# Single-residue edits in a nanobody directed at a YdhG-like protein

The target was a YdhG-like domain-containing protein from Flavobacterium sp. Sd200.

Target sequence: MKTANQYIASFPENVQQMLQQLREAILQTAPNATEGISYAMPAYKLNGKPLVYFAGYKSHIGFYATPTGHEAFAPELAQYKQGKGSVQFPVNEPLPLDLIKRIVLFRVKENEANTSKSKKAKEEHIFDELSAPAQRALAEHNIVGVTQLSTFTEKEILSMHGIGKSSIPKIMALLNSHGLKFKG

Starting nanobody (numbered sequentially, not by an antibody scheme): QVQLQESGGGLVQAGGSLRLSCAASGSNFDLLFSGWYRQAPGKEREFVATIIMDRDTKYADSVKGRFTISRDNAKNTVYLQMNSLKPEDTAVYYCAVEAIDPGRFTGSEDYWGQGTQVTVSS

Folding the sequences together gives this model.
Amino acid sequence: MKTANQYIASFPENVQQMLQQLREAILQTAPNATEGISYAMPAYKLNGKPLVYFAGYKSHIGFYATPTGHEAFAPELAQYKQGKGSVQFPVNEPLPLDLIKRIVLFRVKENEANTSKSKKAKEEHIFDELSAPAQRALAEHNIVGVTQLSTFTEKEILSMHGIGKSSIPKIMALLNSHGLKFKG
Amino acid sequence: QVQLQESGGGLVQAGGSLRLSCAASGSNFDLLFSGWYRQAPGKEREFVATIIMDRDTKYADSVKGRFTISRDNAKNTVYLQMNSLKPEDTAVYYCAVEAIDPGRFTGSEDYWGQGTQVTVSS
């Protein structure tokens, strides 16, 4: 199956209706997510990273929202058969659509926070090629990224304790590699 | 970051068996989904098998009853046992995983191996 539509169409009609309800709950809650097929099931990505999945089975629907998503709602999921990062909804019972939407929303917020942390972590590693004294000097001035670094003049950077003249070409090269330069 | 290394491919006669391994390495991660895909010359990549978290498995119709996917969590290794091999199984086999790194970020990511060649002679 190459699309969620093709995937869903392969099930009995009653299961198709349930899978469409689940799909709609996901898309309403995460309208910016992209829909596709991964691991032979409908898969949703946000900011280029996995968000949630679902799959149809003979007697249940599987919903997969990562271990953190399932742990956050553990009391409300306790009535269902579960695994690490998985829950089974019986096909002979209505889907808990409000609970599903809250789990999806939790995953959206987690995904957005992780995107911000990933950008920040990349920025924190950006200075690894500088000497240890230079790295400490930038940290002491709360400089954690190249964009922030570009708001300083060369003279201001050179005035920092731990920044020697030999650091300036390296810092300039780092700025230039990101399309930036010292302030004015 | 998670790196995947496939092994166990090679040349085998029709009716034979091979076991593919996909070893995941990296600092402090959990595997969530694991799967095998394959691509024959001139064809699109196709799904072969997946194992989902608590041993929920799915197989392509063309391999059901012949292939078995499994996972050793202690070794972070995913296996594909391929029995009763046919010439039509000739392809590059790719391992894919979704993994989470709780020590660095709370999100999950998809990772792919470089592939291992399986050739089944008639």
């Amino acid at each position: 199956m190459k699309t969620a539509n093709q995937y869903i169409a392969s099930f009995p009609e009653n299961v198709q209706q349930m899978l469409q309800q689940l799909r709609e709950a996901i898309l309403q809650t995460a309208p910016n997510a992209t829909e596709g097929i991964s691991y032979a099931m409908p898969a949703y990505k946000l900011n280029g990273k996995p968000l949630v999945y679902f799959a149809g089975y003979k007697s249940h629907i599987g919903f997969y929202a990562t271990p953190t998503g399932h742990e956050a709602f553990a009391p409300e999921l306790a009535q269902y058969k579960q695994g690490k990062g998985s829950v089974q909804f019986p096909v002979n019972e209505p889907l808990p659509l409000d609970l599903i939407k809250r789990i999806v929303l939790f995953r959206v917020k987690e995904n957005e926070a992780n995107t911000s942390k990933s950008k920040k972590a990349k920025e924190e590693h950006i200075f690894d090629e500088l000497s240890a004294p230079a790295q400490r000097a930038l940290a002491e001035h709360n400089i954690v990224g190249v964009t922030q670094l570009s708001t300083f003049t060369e003279k201001e950077i050179l005035s920092m304790h731990g920044i020697g003249k030999s650091s300036i070409p390296k810092i300039m090269a780092l700025l230039n590699s990101h399309g930036l330069k010292f302030k004015g | 970051q998670v790196q995947l290394q496939e092994s166990g491919g090679g040349l085998v006669q029709a009716g034979g068996s091979l076991r593919l391994s996909c070893a995941a390495s990296g600092s402090n991660f959990d595997l969530l989904f694991s799967g095998w895909y394959r691509q024959a010359p001139g064809k699109e990549r196709e799904f072969v098998a997946t194992i989902i978290m608590d041993r929920d498995t799915k197989y392509a119709d063309s391999v059901k009853g012949r292939f078995t996917i499994s996972r050793d969590n202690a070794k972070n290794t995913v296996y594909l046992q391929m029995n009763s091999l046919k010439p039509e199984d000739t392809a590059v086999y790719y391992c894919a995983v979704e993994a989470i790194d709780p020590g660095r970020f709370t999100g999950s990511e998809d990772y792919w191996g470089q592939g291992t060649q399986v050739t089944v002679s008639s």

All structures and outcomes described here were predicted by computation, and none was measured experimentally.

## F33I in CDR1

With F33I introduced, the predicted affinity of the binder for the target rose. In the starting design, the binder's Phe33 lay against Tyr39, Met41, Tyr53 and Tyr64 of the target, whereas isoleucine touched only Tyr39 and Tyr53. Elsewhere, the binder's Phe47 came to rest on the target's Tyr39, and its Asp56 formed a hydrogen bond with the target's Tyr64. The binder's Thr106 lost contact with the target's Glu110 and Asn114, and its Asp110 lost a hydrogen bond to Tyr39.

A compact, branched side chain may have let the neighbouring binder residues settle more favourably than the phenyl ring allowed. The mutant became the template, the best design so far and the basis for further edits.

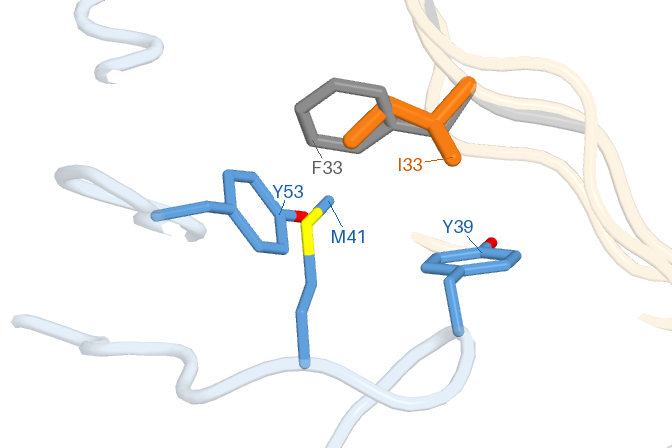
F33I near the target's Tyr39, Met41 and Tyr53, with the old binder laid onto the new pose, the old side chain in gray, the new one in orange and target residues in blue. Only one of the repeated predictions is pictured each time, with dashes for its possible hydrogen bonds; the text follows the consensus of the predictions, so the two can differ.

## K58I in CDR2

The predicted binding outcome for K58I, with the template as the point of comparison, was a gain. The template's Lys58 had hydrogen-bonded to the backbone of the target's Gly56 and leaned on its Tyr57. Isoleucine gave up the bond but kept the contact with the ring. The binder's Ile33 also reached the target's Met41, and its Thr50 and Arg55 bonded to the target backbone at Tyr39 and Gln82, respectively. Its Met53 parted from the target's Tyr64.

Burying a charged amine is costly, so a nonpolar side chain plausibly suited this aromatic surface better. K58I was carried forward alongside F33I.

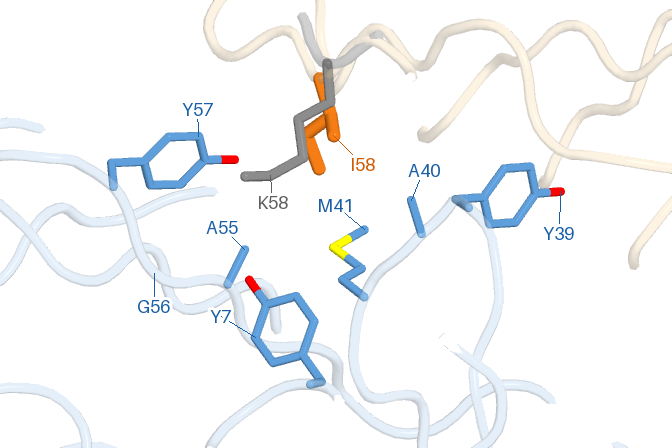
K58I with the target's Tyr39, Met41, Gly56 and Tyr57 among the surrounding residues.

## I33V in CDR1

In predicted binding, I33V and the template were tied. Valine met the same target residues as isoleucine: Tyr39, Met41 and Tyr53. Both side chains branch at the β-carbon, and the additional carbon of isoleucine appeared to contribute little. The template kept Ile33.

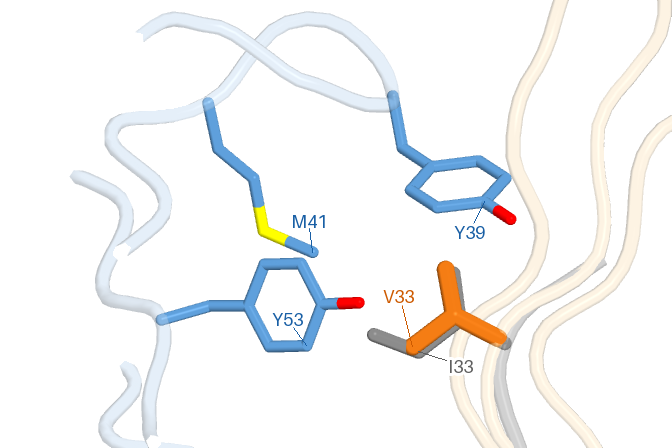
I33V beside the target's Tyr39, Met41 and Tyr53, with the old binder laid onto the new pose.

## I33L in CDR1

When I33L was introduced, the computed affinity fell. Leucine also lay against the target's Tyr39, Met41 and Tyr53, so the contacts alone did not explain the loss. Shape offered a possible reason: isoleucine and valine branch next to the backbone, while leucine and phenylalanine, both less favoured here, carry their bulk farther out. The edit was discarded.

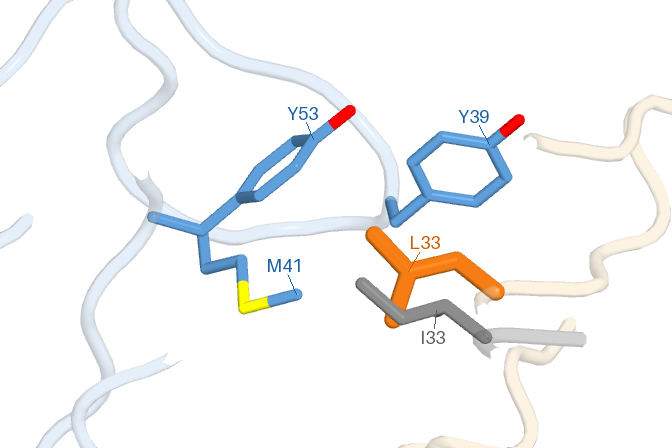
I33L beside the target's Tyr39, Met41 and Tyr53.

## F105Y in CDR3

Relative to the template, F105Y made no appreciable difference to modelled binding. The binder's Phe105 had rested on the target's Lys117 and Ala121. Tyrosine lost those contacts and instead hydrogen-bonded through its backbone to the target's Asn114, an interaction that did not involve the added hydroxyl. The template was unchanged.

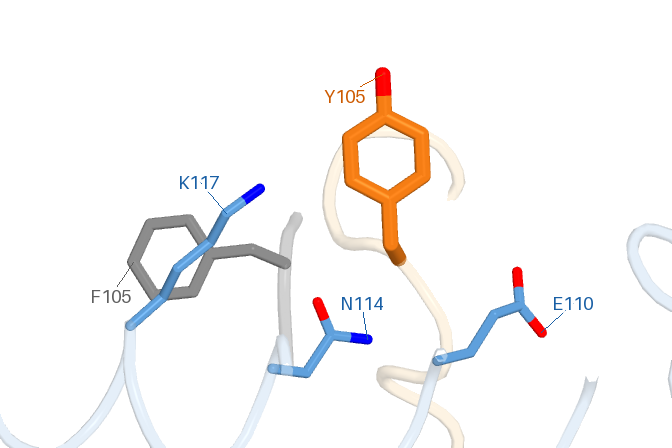
F105Y near the target's Glu110, Asn114 and Lys117, with the old binder laid onto the new pose.

## F105G in CDR3

Between F105G and the template, the binding prediction favoured neither. Glycine only grazed the target's Asn114 and Lys117, and the packing of the ring on Lys117 and Ala121 was gone. Since the whole side chain could be removed without evident cost, that packing probably mattered little. The edit was not retained.

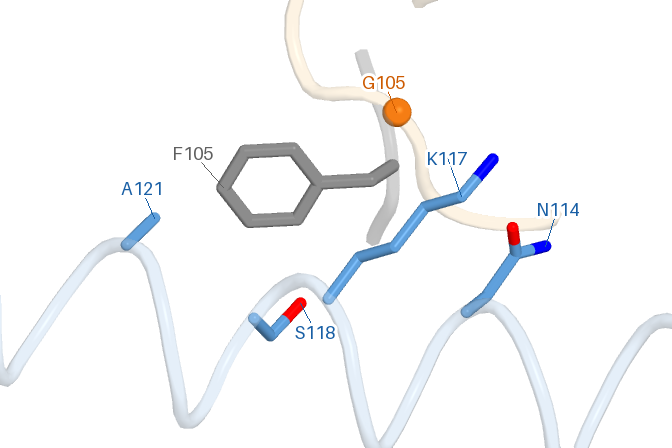
F105G with the target's Asn114, Lys117, Ser118 and Ala121.

## F105L in CDR3

With F105L in place, the predicted affinity held steady. Leucine brushed the target's Asn114, Lys117 and Ser118 without reproducing the packing of phenylalanine on Lys117 and Ala121. An aliphatic side chain thus served as well as a ring or no side chain, suggesting that this position was peripheral to the interface. Phe105 stayed in the template.

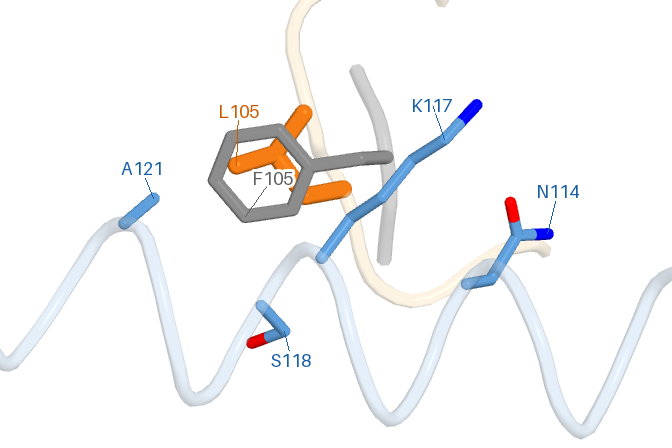
F105L with the target's Asn114, Lys117, Ser118 and Ala121.

## T50M in CDR2

The computed binding outcome for T50M, set against the template, was a large loss. The binder's Thr50 had both packed against the target's Tyr39 and hydrogen-bonded to its backbone. Methionine touched Tyr39 and the adjacent Ala40 but lost the bond. The binder's Ile33 separated from the target's Met41, and its Phe47 from Tyr39. New contacts from the binder's Met53 to the target's Tyr64 and Ser86, and from its Asp56 to Tyr64, did not compensate.

The longer side chain, which has no hydroxyl, probably crowded a closely fitted spot and left a target backbone group without its partner. Thr50 was kept.

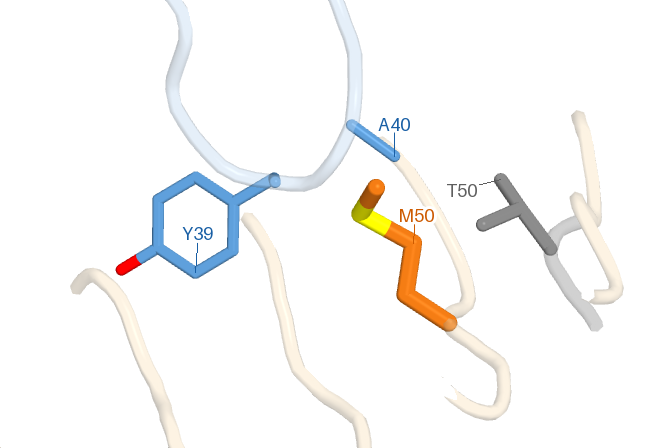
T50M beside the target's Tyr39 and Ala40.

## M53D in CDR2

In the comparison of M53D with the template, the predicted advantage in binding went to the mutant. The binder's Met53 had merely rested on the target's Gly85. Aspartate packed against the target's Gly83, hydrogen-bonded to the backbone of Lys84, Gly85 and Ser86, and also bonded to the Ser86 side chain. In addition, the binder's Asp56 settled onto the target's Tyr64, and its Ala96 onto Tyr39.

Glycine-rich loops often present backbone NH groups that can cradle a carboxylate, and this target loop appeared to offer such a site, which methionine could not use. M53D joined F33I and K58I in the template.

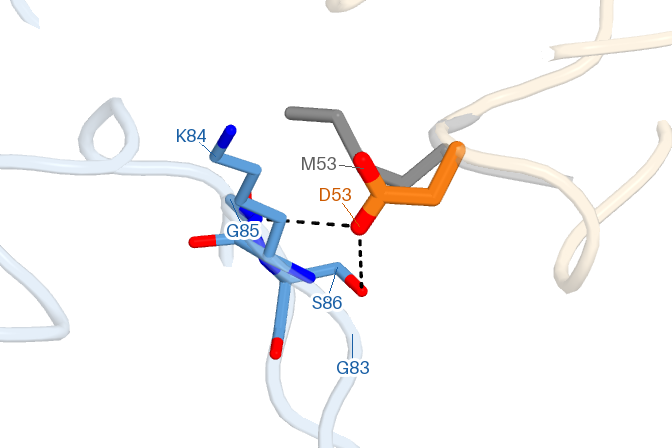
M53D at the target's Gly83, Lys84, Gly85 and Ser86, with the old binder laid onto the new pose.

## F105I in CDR3

After F105I was introduced, the modelled affinity remained about the same. In the updated template, Phe105 had no persistent contact with the target. Isoleucine did pack against the target's Lys117 and Ser118, but without benefit, in keeping with the earlier edits at this position. It was not adopted.

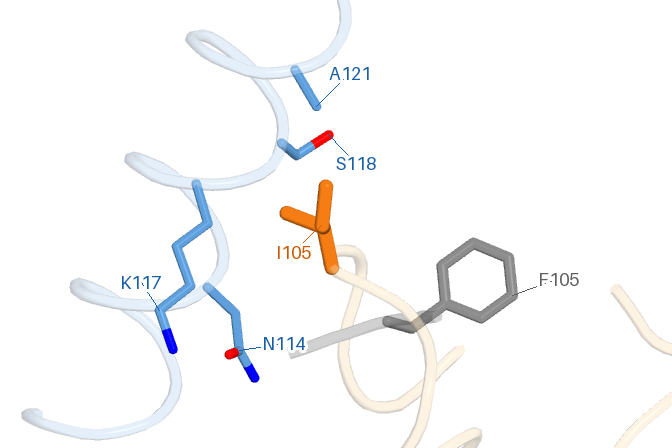
F105I near the target's Asn114, Lys117, Ser118 and Ala121, with the old binder laid onto the new pose.

## R104S in CDR3

Judged against the template, the predicted effect of R104S on binding was neutral. The binder's Arg104 had formed a salt bridge with the target's Glu156, lain on Phe152, bonded to the backbone of Thr151 and used its own backbone to bond to Gln148. Serine made none of these contacts and only skimmed the target's Asn114.

The arginine interactions may have been too exposed or transient to repay the cost of ordering a flexible side chain. The template retained Arg104.

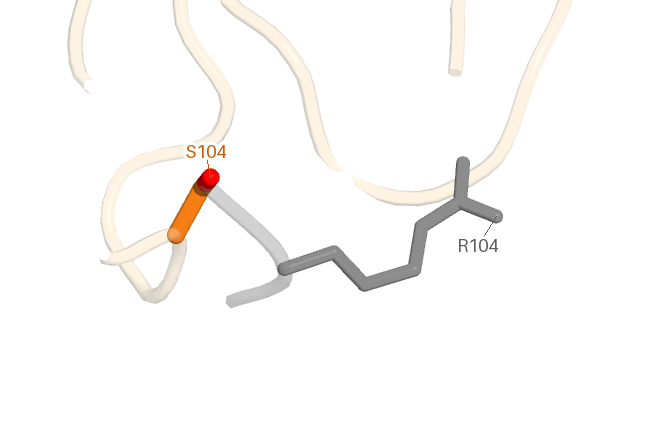
R104S with the old binder laid onto the new pose and no target residue close enough to be drawn.

## I58V in CDR2

Between I58V and the template, the computed advantage in binding lay with the template. Ile58 by then touched both Met41 and Tyr57 of the target, whereas valine reached only Tyr57. Farther away, the binder's Glu109 no longer packed on the target's Lys49.

Taken with the result for lysine, this suggested that position 58 needed a side chain that was both nonpolar and long enough to span Met41 and Tyr57. The shortening tolerated at position 33 was unfavourable here, and Ile58 remained.

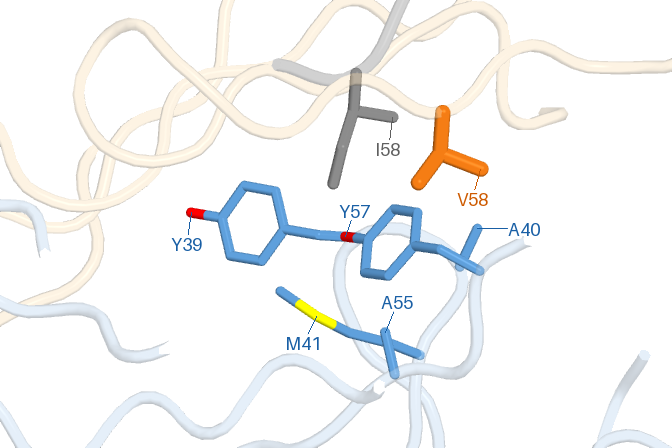
I58V with the target's Tyr39, Ala40, Met41, Ala55 and Tyr57.

## S27D in CDR1

With S27D introduced, the expected affinity was essentially unchanged. Neither serine nor aspartate held a lasting contact with the target, so the added charge apparently had no partner to engage. The edit was set aside.

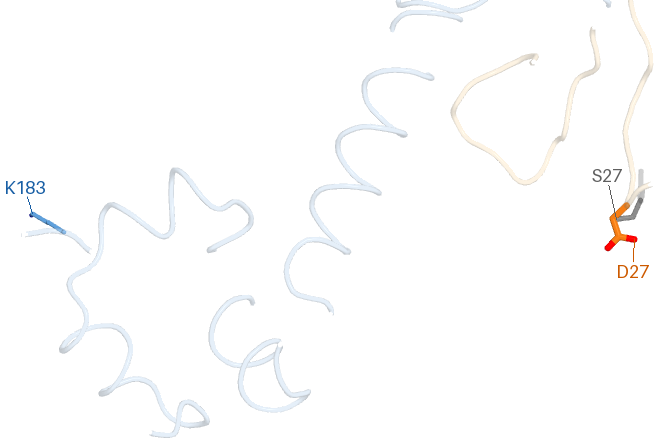
S27D shown with the target's Lys183.

## R104L in CDR3

The modelled binding outcome for R104L was on a par with that of the template. Leucine had no stable contact with the target and gave up the interactions of arginine with the target's Gln148, Thr151, Phe152 and Glu156. As with serine, their loss carried no evident penalty, which strengthened the inference that they were dispensable. Arg104 was left in place.

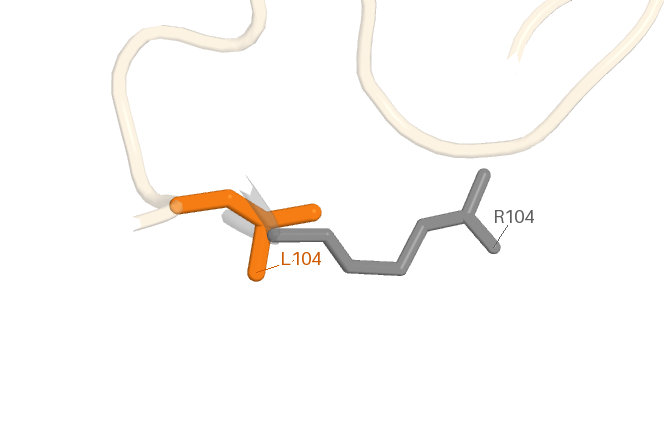
R104L with the old binder laid onto the new pose and no target residue near enough to be drawn.

## D110N in CDR3

D110N and the template finished level in predicted binding. In this template, the binder's Asp110 hydrogen-bonded to the target's Tyr39 and formed a salt bridge with its Lys45. Asparagine, similar in shape but uncharged, preserved the hydrogen bond and lost the salt bridge. The charge pair therefore seemed to add little, and the edit was not carried forward.

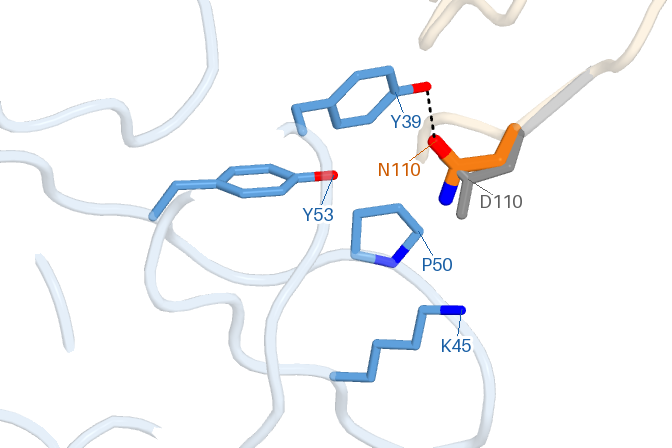
D110N near the target's Tyr39, Lys45, Pro50 and Tyr53, with the old binder laid onto the new pose.

## The resulting design

The best design combined F33I, K58I and M53D. It was predicted to bind far better than the starting nanobody, and its interface was modelled with confidence.

Final sequence: QVQLQESGGGLVQAGGSLRLSCAASGSNFDLLISGWYRQAPGKEREFVATIIDDRDTIYADSVKGRFTISRDNAKNTVYLQMNSLKPEDTAVYYCAVEAIDPGRFTGSEDYWGQGTQVTVSS

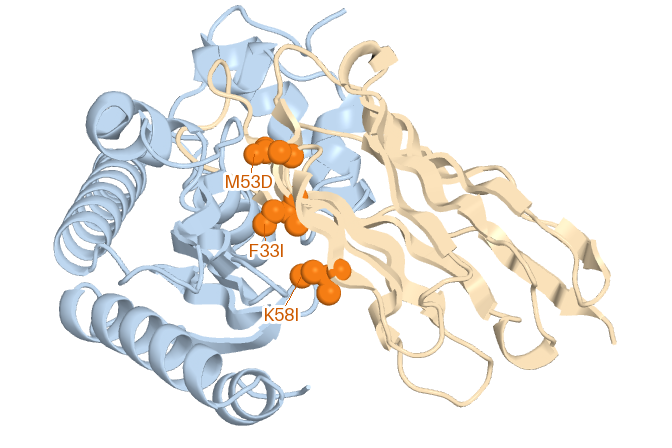
The whole final complex, with the target in pale blue, the binder in pale orange and the side chains changed by F33I, M53D and K58I as orange spheres.

## What the target favoured in a binder

The modelled interface centred on the target's Tyr39, which was surrounded by the binder's Ile33, Tyr37, Phe47, Thr50, Ala96, Val97, Glu98 and Asp110. Several of these residues were never edited, so their importance was inferred from the structure alone. Near this core, the predictions favoured a β-branched hydrophobic residue at binder position 33, either isoleucine or valine, against the target's Tyr39, Met41 and Tyr53. At position 50 they favoured the small, hydroxyl-bearing threonine, bonded to the Tyr39 backbone. They also favoured isoleucine at position 58, spanning the target's Met41 and Tyr57, and aspartate at position 53, engaging the target segment from Gly83 to Ser86.

The predictions argued most strongly against methionine at position 50, and also against phenylalanine or leucine at 33, lysine or valine at 58, and methionine at 53. Binder positions 27, 104 and 105, and the charge at 110, were indifferent to the edits tried. Predicted affinity thus appeared to depend more on close nonpolar fit and hydrogen bonds to the target backbone than on the salt bridges that were tested.